Designing an antibody against a YCII-related protein

A proline sits at the heart of this site, just where a loop turns into a helix, and both chains of the starting antibody Fv rest against it. The target is a YCII-related domain-containing protein, possibly just one domain of it. Every structure and outcome here comes from computer prediction, with no assay behind it.

Target sequence: MFVLELSYTAPLEAVDALLPDHVAWLDGLYEQGVFLASGRKEPREGGVILAVAGDRARIEEITAGDPFVRAGVCAYRVTEFVATKTAPGLERYRETLG

Starting design: VH: EVQLVQSGPEVKKPGASIKVSCRASGYTSTNSFLTWVRQAPGQGLEWMGWILMGYGIFNSAQKFQGRVTMTTDTSTSTAYMEVRSLRSDDTAVYYCARLVIPSFPDGIKEYWGQGTLVTVSS VL: DIVMTQSPLSLPVTLGQPASISCRSSRGASSGSSSTRLNWFQQRPGQSPRRLIHNVSNRLSGVPDRFSGSGSRTDFTLKISRVEAEDVGVYYCMQDGRKYSTFGQGTKVEIK

Predicted complex (target, then binder):
């Protein structure tokens, strides 16, 4: 499982100009079952995405396709973790240590 | 390394237009957020606006709306800023810049073009 | 547009002494629940500007720790704890938290 942390590198108005494209990109990855949850940071300096499918190389390819990255208005940091514990109802995402 | 190379100095008459170019080069610069800033001789910095090069979307300061157009040529990684209906108080050095806030250790750096002097004289 | 007003506009200082530059915005430099997007730039004589501080108080890499930023809402301050000869230049506050970004008028720092 991956935490995709994004930080805005441009003024919020430039980020907002691309927000519809970014949301469409998110929706595509939600439909493919790659993303589980995402949201805006507080304070509004970027966002966080939980990815539940793919390996690191695939996830990095996915983030490179984000309209925000392609326009140069954000940067990503990707953290991989093994989700050995999940809330009730999310057991299908639970992972085991090898 | 990222470089922003601007077109050379120009002299214009009042009422003419000027189109300043800014060519981005480097490993990651083909679809870049760019800001335009000008500085009249002996004066402070004035924000003009920004462009999203890969998208051709731009915004300009309210005082310039109606006379400033920002465009791109993505095949050459070049941004353009046009000021129409020039006045003598448009005399300035015009900068393009990649104004970015650093976010992570390997984050994008801020870069400024060398500036383009535009002189509007009667 | 948000008007950014700097004070003083000219600041003669003695080497080794502190310097303080004030910046006031006509209204808050953030939108909604966003962080305050208040920046400080330095322009040395004959050079392009460079950013020193972002988001009120965060120094960029390579900026000496004698530079510090503070403030909230509409009132912001840049301090230089001990002015050095290389600090001569014009300093600008700048907000980019609203639809249009704006610079202050600039404060010229010079050694007396």
């Amino acid at each position: 499982m991956f935490v995709l942390e994004l930080s805005y590198t441009a003024p919020l108005e430039a980020v907002d100009a691309l927000l519809p494209d970014h949301v469409a990109w998110l929706d595509g990855l939600y439909e493919q079952g790659v993303f589980l949850a995402s949201g805006r940071k507080e304070p509004r300096e970027g966002g966080v995405i939980l990815a539940v499918a793919g390996d690191r190389a695939r996830i990095e390819e996915i983030t490179a396709g984000d309209p925000f990255v392609r326009a140069g208005v954000c940067a990503y940091r990707v953290t991989e973790f093994v989700a050995t514990k999940t809330a009730p109802g999310l057991e299908r995402y639970r992972e085991t240590l090898g | 390394e990222v470089q922003l190379v601007q077109s050379g100095p120009e002299v214009k008459k009042p009422g003419a237009s000027i189109k300043v170019s800014c060519r981005a080069s480097g490993y990651t610069s083909t679809n870049s957020f760019l800001t335009w800033v000008r500085q009249a001789p002996g004066q402070g910095l004035e924000w003009m606006g920004w462009i999203l090069m890969g998208y051709g979307i731009f915004n300009s300061a309210q005082k310039f709306q109606g006379r400033v157009t920002m465009t791109t040529d993505t095949s050459t990684s070049t941004a353009y800023m046009e000021v129409r209906s020039l006045r003598s108080d448009d005399t300035a050095v015009y900068y393009c810049a990649r104004l970015v806030i650093p976010s992570f250790p390997d984050g994008i750096k801020e870069y400024w073009g060398q500036g383009t002097l535009v002189t509007v004289s009667s | 547009d948000i008007v950014m007003t700097q004070s003083p506009l000219s600041l003669p200082v003695t080497l080794g002494q502190p310097a303080s530059i004030s910046c006031r915005s006509s209204r808050g430099a953030s939108s909604g629940s966003s962080s305050t997007r208040l920046n400080w730039f330095q322009q040395r004589p004959g050079q392009s500007p460079r950013r020193l501080i972002h988001n009120v108080s965060n120094r960029l890499s390579g900026v000496p720790d004698r530079f510090s930023g503070s403030g909230s809402r509409t009132d912001f301050t840049l301090k230089i704890s001990r002015v050095e000869a290389e600090d001569v230049g014009v300093y600008y506050c700048m907000q980019d938290g609203r639809k249009y970004s704006t610079f202050g008028q600039g404060t010229k720092v010079e050694i007396k």

That proline is the target's Pro11. Binder residues are always marked heavy or light, and unmarked residues belong to the target. Numbering runs sequentially along each chain, without an antibody numbering scheme. Each mutant is compared with the parent, the best design so far.

1. Q: Would you expect heavy L52K/S103D to loosen the binder's hold on the target? A: Yes, the predicted hold is far looser, and the parent stays. Heavy Leu52, in CDR-H2, lies against Leu18 on the target's helix, while heavy Ser103, in CDR-H3, grazes Ser7, Thr9 and Ala75. The mutant has no reliable pose. A charge beside greasy Leu18 is a plausible cost, but either substitution could be responsible.

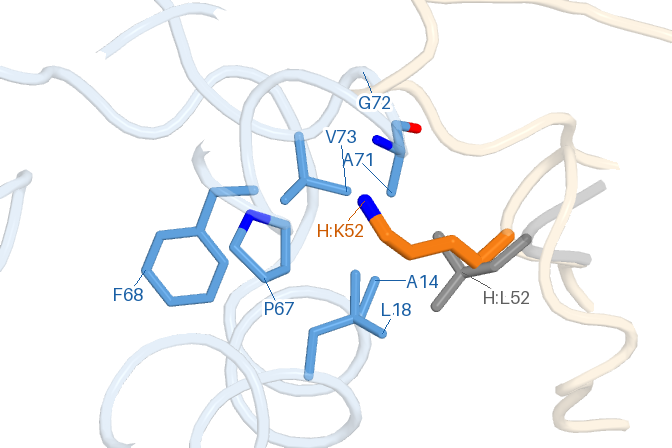
Heavy L52K laid onto the parent's pose near Leu18, Phe68 and Ala71, with the old side chain gray, the new one orange and target residues blue. In every panel, a dashed line is a polar contact in that particular model; the text follows the consensus of the predictions, so the two can differ.

2. Q: Would light N55T be a step backward? A: No, it is a predicted step forward and becomes the parent. Light Asn55, in CDR-L2, only brushes Glu45, and the threonine makes no lasting contact. Elsewhere, heavy Asn31 settles against Arg70 and light Ser33 forms a backbone hydrogen bond with Arg44, while heavy Asn59 releases Glu13 and light Arg37 leaves Leu12. The local contacts don't explain the gain, which may be indirect.

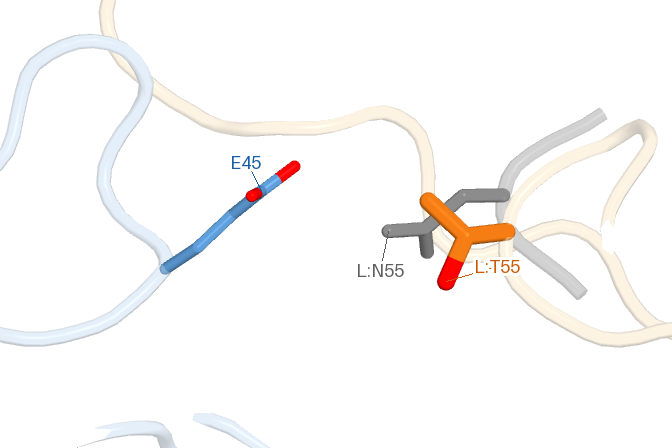
Light N55T beside the target's Glu45.

3. Q: Does heavy L99N leave the target bound more firmly than the parent does? A: No, less firmly in the prediction, so it is dropped. Heavy Leu99, at the base of CDR-H3, skims Thr9. The asparagine hydrogen-bonds to the backbone of Gly72, and the pose shifts. Bonds to Asp21 and Glu13 appear, but packing on Arg70, Ala71 and Thr9 goes. The leucine may matter mainly as a support for its loop.

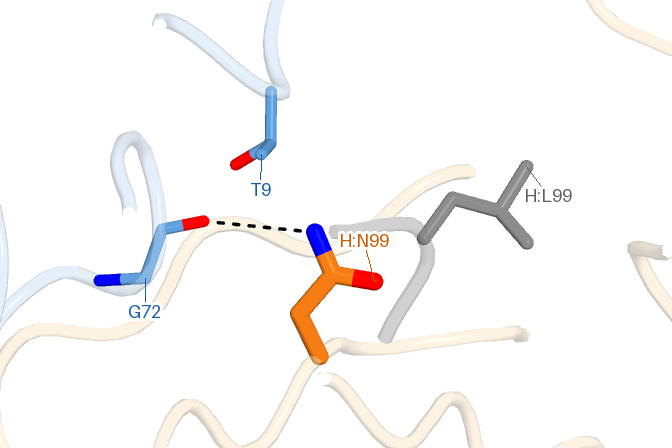
Heavy L99N with Thr9 and Gly72, the parent laid onto the mutant's pose.

4. Q: Should heavy I101P/light S33N/light R98S loosen the hold? A: Yes, greatly, according to the model, and the parent stands. Heavy Ile101, in CDR-H3, packs on Thr9 and pairs with it backbone to backbone. Light Ser33, in CDR-L1, bonds to the Arg44 backbone, and light Arg98, in CDR-L3, has no stable partner. No convincing pose emerges. Proline lacks a backbone NH and restricts loop shape, so it could upset the Thr9 pairing, though it is not tested alone.

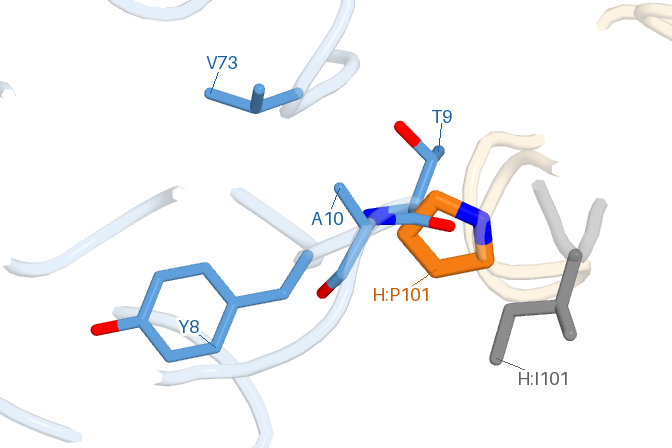
Heavy I101P laid onto the parent's pose near Tyr8, Thr9, Ala10 and Val73.

5. Q: Is heavy I101K a step backward? A: Yes, predicted binding worsens sharply, and the mutant is set aside. This substitution alone is enough to leave the pose uncertain. Lysine can still make backbone hydrogen bonds, so the side chain is the likely problem: a long, charged group appears to be a poor replacement for the branched hydrocarbon against Thr9.

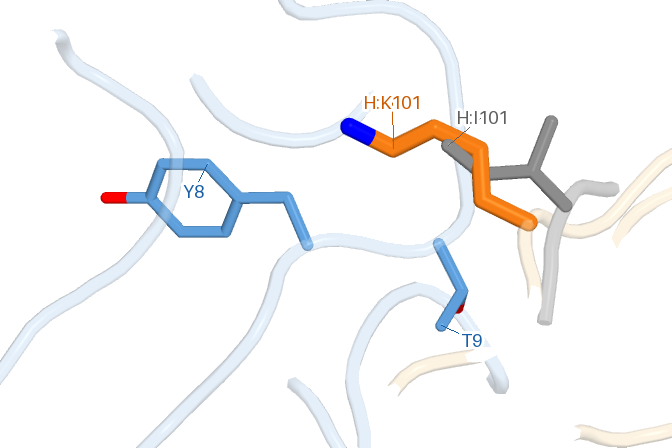
Heavy I101K beside Tyr8 and Thr9.

6. Q: I'm curious whether heavy I57Y/heavy V100H/light K99R binds the target more firmly. A: No, it is predicted to bind far less firmly, so the parent remains. Heavy Ile57, in CDR-H2, brushes Ala17 and Leu18, heavy Val100 rests on Thr9, and light Lys99, in CDR-L3, lies along Glu13. All three replacements are bulkier and might crowd the interface, but without a trustworthy pose the cause stays open.

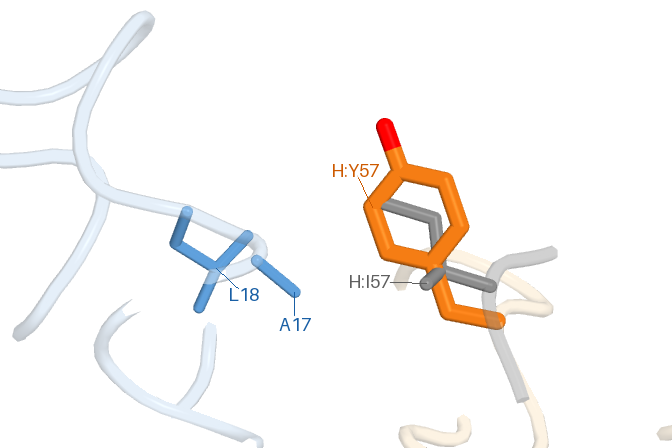
Heavy I57Y beside Ala17 and Leu18.

7. Q: Would you expect heavy L99R/light T55L to loosen the hold? A: Yes, the modelled hold loosens, and neither substitution is kept. Where heavy Leu99 only skims Thr9, the arginine packs on it and hydrogen-bonds to its backbone and side chain. Light Leu55 newly grazes Ser7, Tyr8 and Thr9. The pose shifts, however, and sheds the same packing on Arg70, Ala71 and Thr9 as with heavy L99N. Both polar replacements may disturb how the loop sits.

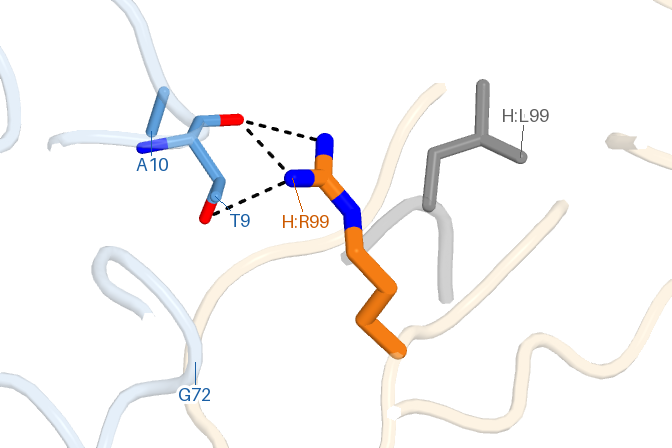
Heavy L99R with Thr9, Ala10 and Gly72, the parent laid onto the mutant's pose.

8. Q: Would heavy S32A/F33L/Y55K set the binder back? A: No, predicted binding improves, and this mutant is the new parent. In CDR-H1, heavy Ala32 grazes Ala71 just as the serine does. Heavy Phe33 covers Ala10, Pro11, Ala14 and Val73, whereas the smaller leucine keeps Val73 and bonds to the Ala71 backbone. In CDR-H2, heavy Lys55 trades the tyrosine's packing on Leu18 and Ala71 for a salt bridge with Asp21.

The binder also moves. Heavy Trp50 reaches Pro11, heavy Asn31 moves from Arg70 to Leu18, heavy Ser29 bonds to the Arg70 backbone, and heavy Ile101 loses its backbone pairing with Thr9. Removing the phenyl ring may allow this reseating, but the three substitutions share the credit.

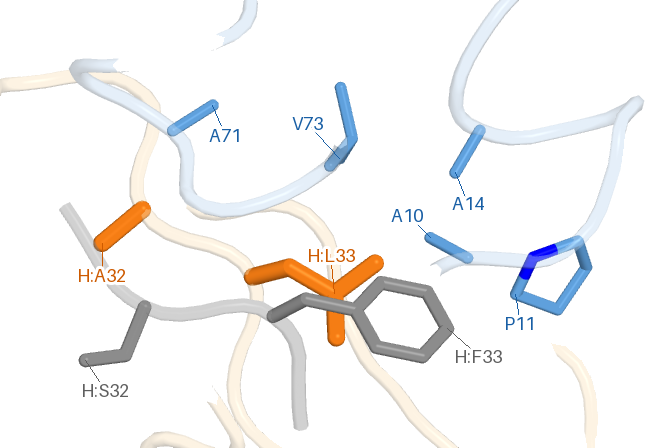
Heavy F33L/S32A with Ala10, Pro11, Ala14, Ala71 and Val73.

9. Q: Is the target held more firmly by heavy A32P/F58E/S103T? A: No, far less firmly by prediction, and the parent is retained. Heavy Ala32 and heavy Phe58 only brush Ala71 and Glu13, respectively, while heavy Ser103 now packs on Tyr76 and bonds to its backbone. The mutant finds no dependable pose. Proline could distort CDR-H1, glutamate could repel Glu13, or threonine's methyl could crowd the strand.

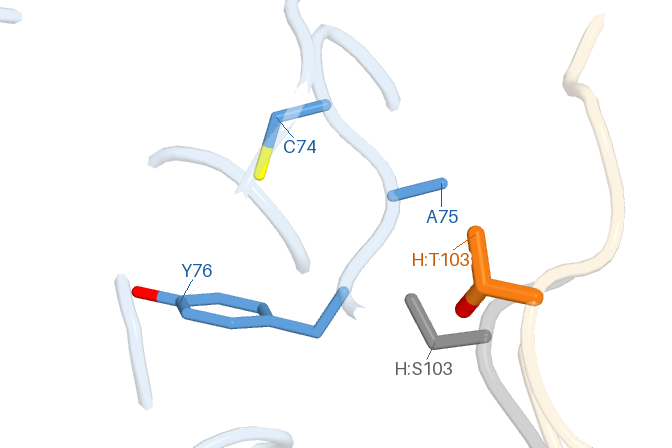
Heavy S103T laid onto the parent's pose near Cys74, Ala75 and Tyr76.

10. Q: Might heavy F104D/I108L loosen the hold? A: Yes, the computed hold is much weaker, so both are discarded. In CDR-H3, heavy Phe104 lies across Glu60, Thr63 and Val78, and heavy Ile108 against Arg70. The mutant's pose is unresolved. Swapping a broad ring for a small acid near Glu60 looks the likelier cause, although the leucine is not cleared.

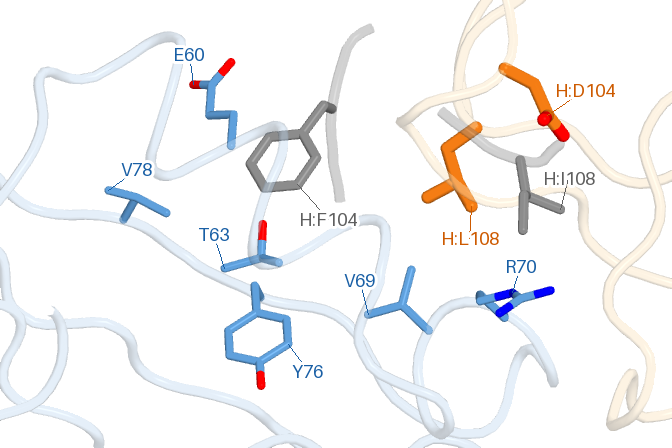
Heavy F104D/I108L laid onto the parent's pose near Glu60, Thr63, Arg70 and Val78.

11. Q: Would heavy K55L/light S34I be a step backward? A: No, the prediction is a step forward, and it takes over as parent. Heavy Leu55 gives up the lysine's salt bridge and lightly touches Ala17 and Leu18. Light Ile34, in CDR-L1, grazes Glu45 as the serine does. Heavy Asn31 now hydrogen-bonds to Asp21, heavy Ile57 packs on Ala17, and heavy Ile101 leaves Thr9 and gains Val69, while heavy Ser103 lets go of Tyr76. The salt bridge seems dispensable, perhaps because Asp21 has a new partner, but neither substitution is isolated.

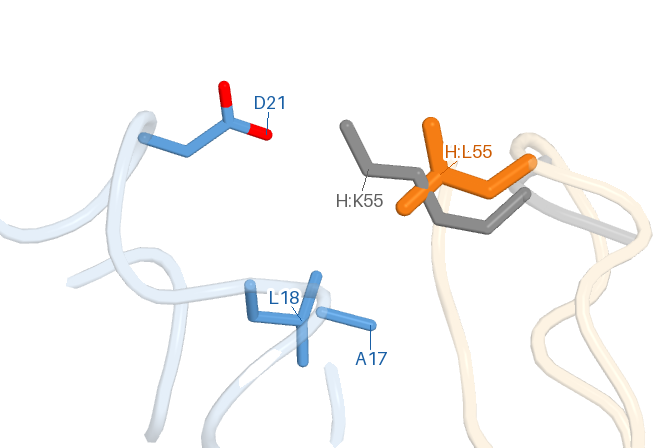
Heavy K55L with Ala17, Leu18 and Asp21.

12. Q: Does heavy S103V/P105I make for firmer binding? A: No, binding is expected to weaken, and the parent stays. Neither CDR-H3 position has a steady contact in the parent. Heavy Val103 gains Val69 and heavy Ile105 gains Ala64, but heavy Ile101 slips off Val69, Gly72 and Cys74 and returns to Thr9. The added hydrophobic groups may displace a better-placed one, or the loop may miss its stiffening proline.

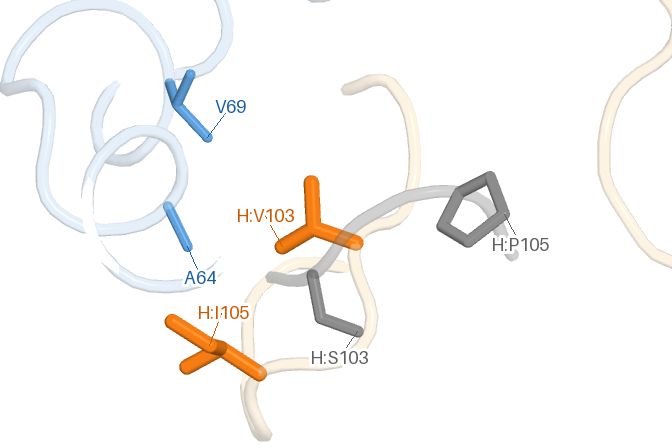
Heavy P105I/S103V with Ala64 and Val69, the parent laid onto the mutant's pose.

13. Q: Would you expect heavy N59K/light G97S to loosen the hold? A: Yes, it loosens in the model and is not carried forward. In CDR-H2, heavy Asn59 hydrogen-bonds to Glu13, and the lysine replaces that with packing and a salt bridge. In CDR-L3, light Gly97 pairs with the Leu12 backbone, which the serine fails to do. Heavy Ile57 also leaves Ala17, and heavy Ile101 leaves Val69 and Gly72. Glycine may permit a backbone shape worth more than the added charge pair.

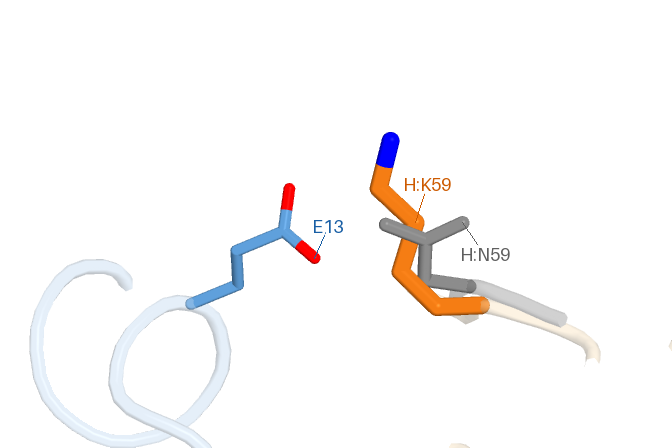
Heavy N59K beside Glu13.

14. Q: Is heavy S103V/light R37I/light D96I a move backward? A: Yes, a large one for predicted binding, and the parent stands. Light Arg37, in CDR-L1, packs on Tyr8 and Leu12, bonds to the Ala10 backbone and forms a salt bridge with Glu45. Isoleucine cannot make those polar links and merely brushes Tyr8, Thr9 and Glu45. Light Ile96, in CDR-L3, keeps the aspartate's packing on Ala10 and Pro11 and adds Thr9, while heavy position 103 has no stable contact either way. Losing the arginine is the most plausible cause, though not separately tested.

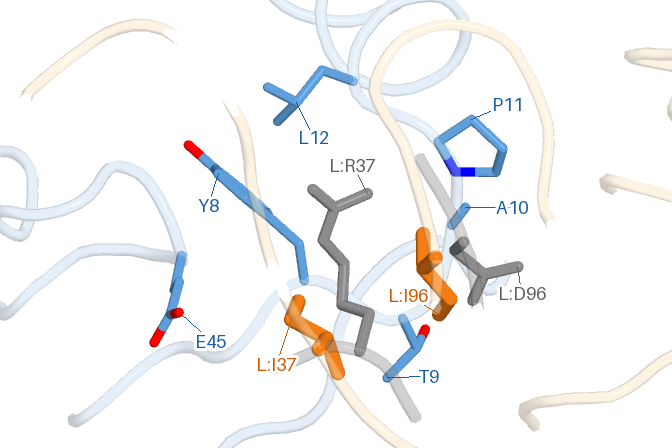
Light R37I/D96I with Tyr8 through Leu12 and Glu45.

15. Q: What about light R98M/S101I: is the target bound more firmly? A: No, the prediction is far less firmly, so the parent is kept. Light Arg98 now makes backbone hydrogen bonds with Leu12 and Glu13, despite lying near the like-charged Arg44. Methionine removes the charge but loses those bonds. Light Ile101, also in CDR-L3, packs on Pro11, which the serine only grazes. The pose shifts, pulling heavy Ser29 off Arg70 and heavy Asn31 off Leu18 and Asp21. Either substitution could be unseating CDR-L3.

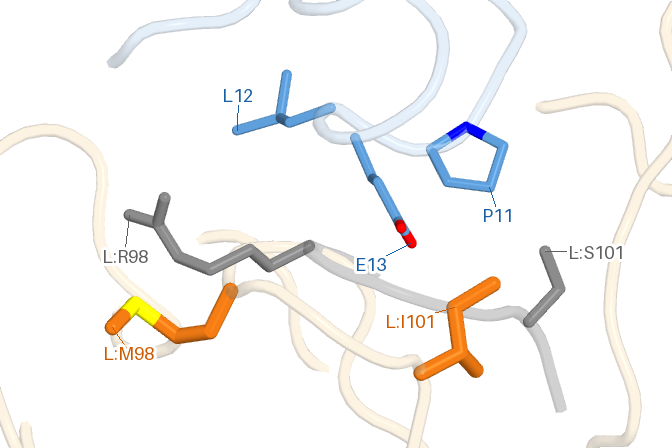
Light R98M/S101I with Pro11, Leu12 and Glu13.

The best design is mutant 11, carrying heavy S32A/F33L/Y55L and light S34I/N55T. It is predicted to bind far better than the start, with a confidently modelled interface.

Final design: VH: EVQLVQSGPEVKKPGASIKVSCRASGYTSTNALLTWVRQAPGQGLEWMGWILMGLGIFNSAQKFQGRVTMTTDTSTSTAYMEVRSLRSDDTAVYYCARLVIPSFPDGIKEYWGQGTLVTVSS VL: DIVMTQSPLSLPVTLGQPASISCRSSRGASSGSISTRLNWFQQRPGQSPRRLIHTVSNRLSGVPDRFSGSGSRTDFTLKISRVEAEDVGVYYCMQDGRKYSTFGQGTKVEIK

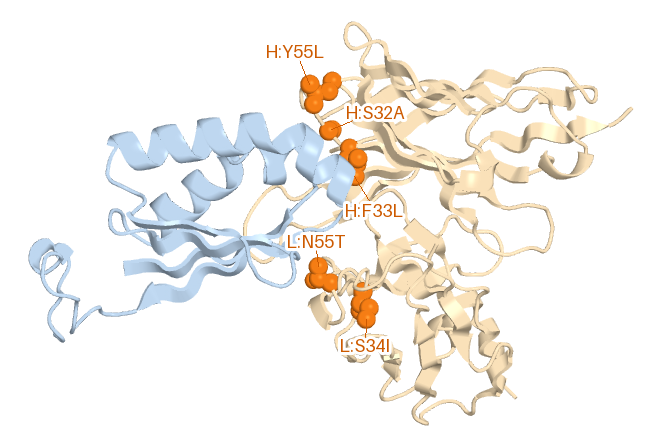
The final complex, with the target pale blue, the binder pale orange and side chains that differ from the start as orange spheres.

So what does this target want? Around Pro11, the predictions favor polar partners for the target's backbone: light Arg37 reaching Ala10 as well as the Glu45 side chain, and light Gly97 and light Arg98 pairing with the start of the helix. Along that helix they favor nonpolar packing from heavy Trp50, heavy Leu52 and heavy Ile57, flanked by heavy Asn59 and heavy Asn31 bonding to Glu13 and Asp21. The neighboring surface suits hydrophobic side chains, with heavy Leu33 on Val73, heavy Ile101 among Val69, Gly72, Cys74 and Ala75, and heavy Phe104 on Glu60, Tyr76 and Val78.

The predictions disfavor asparagine at heavy 99 and lysine at heavy 101, each tested alone. Less directly, they warn against charges at heavy 52, 99 and 104, new prolines in the contacting loops, and replacing light Arg37, light Gly97 or light Arg98. A new salt bridge or hydrophobic contact is not favored when it comes at the expense of the parent's backbone bonds and packing.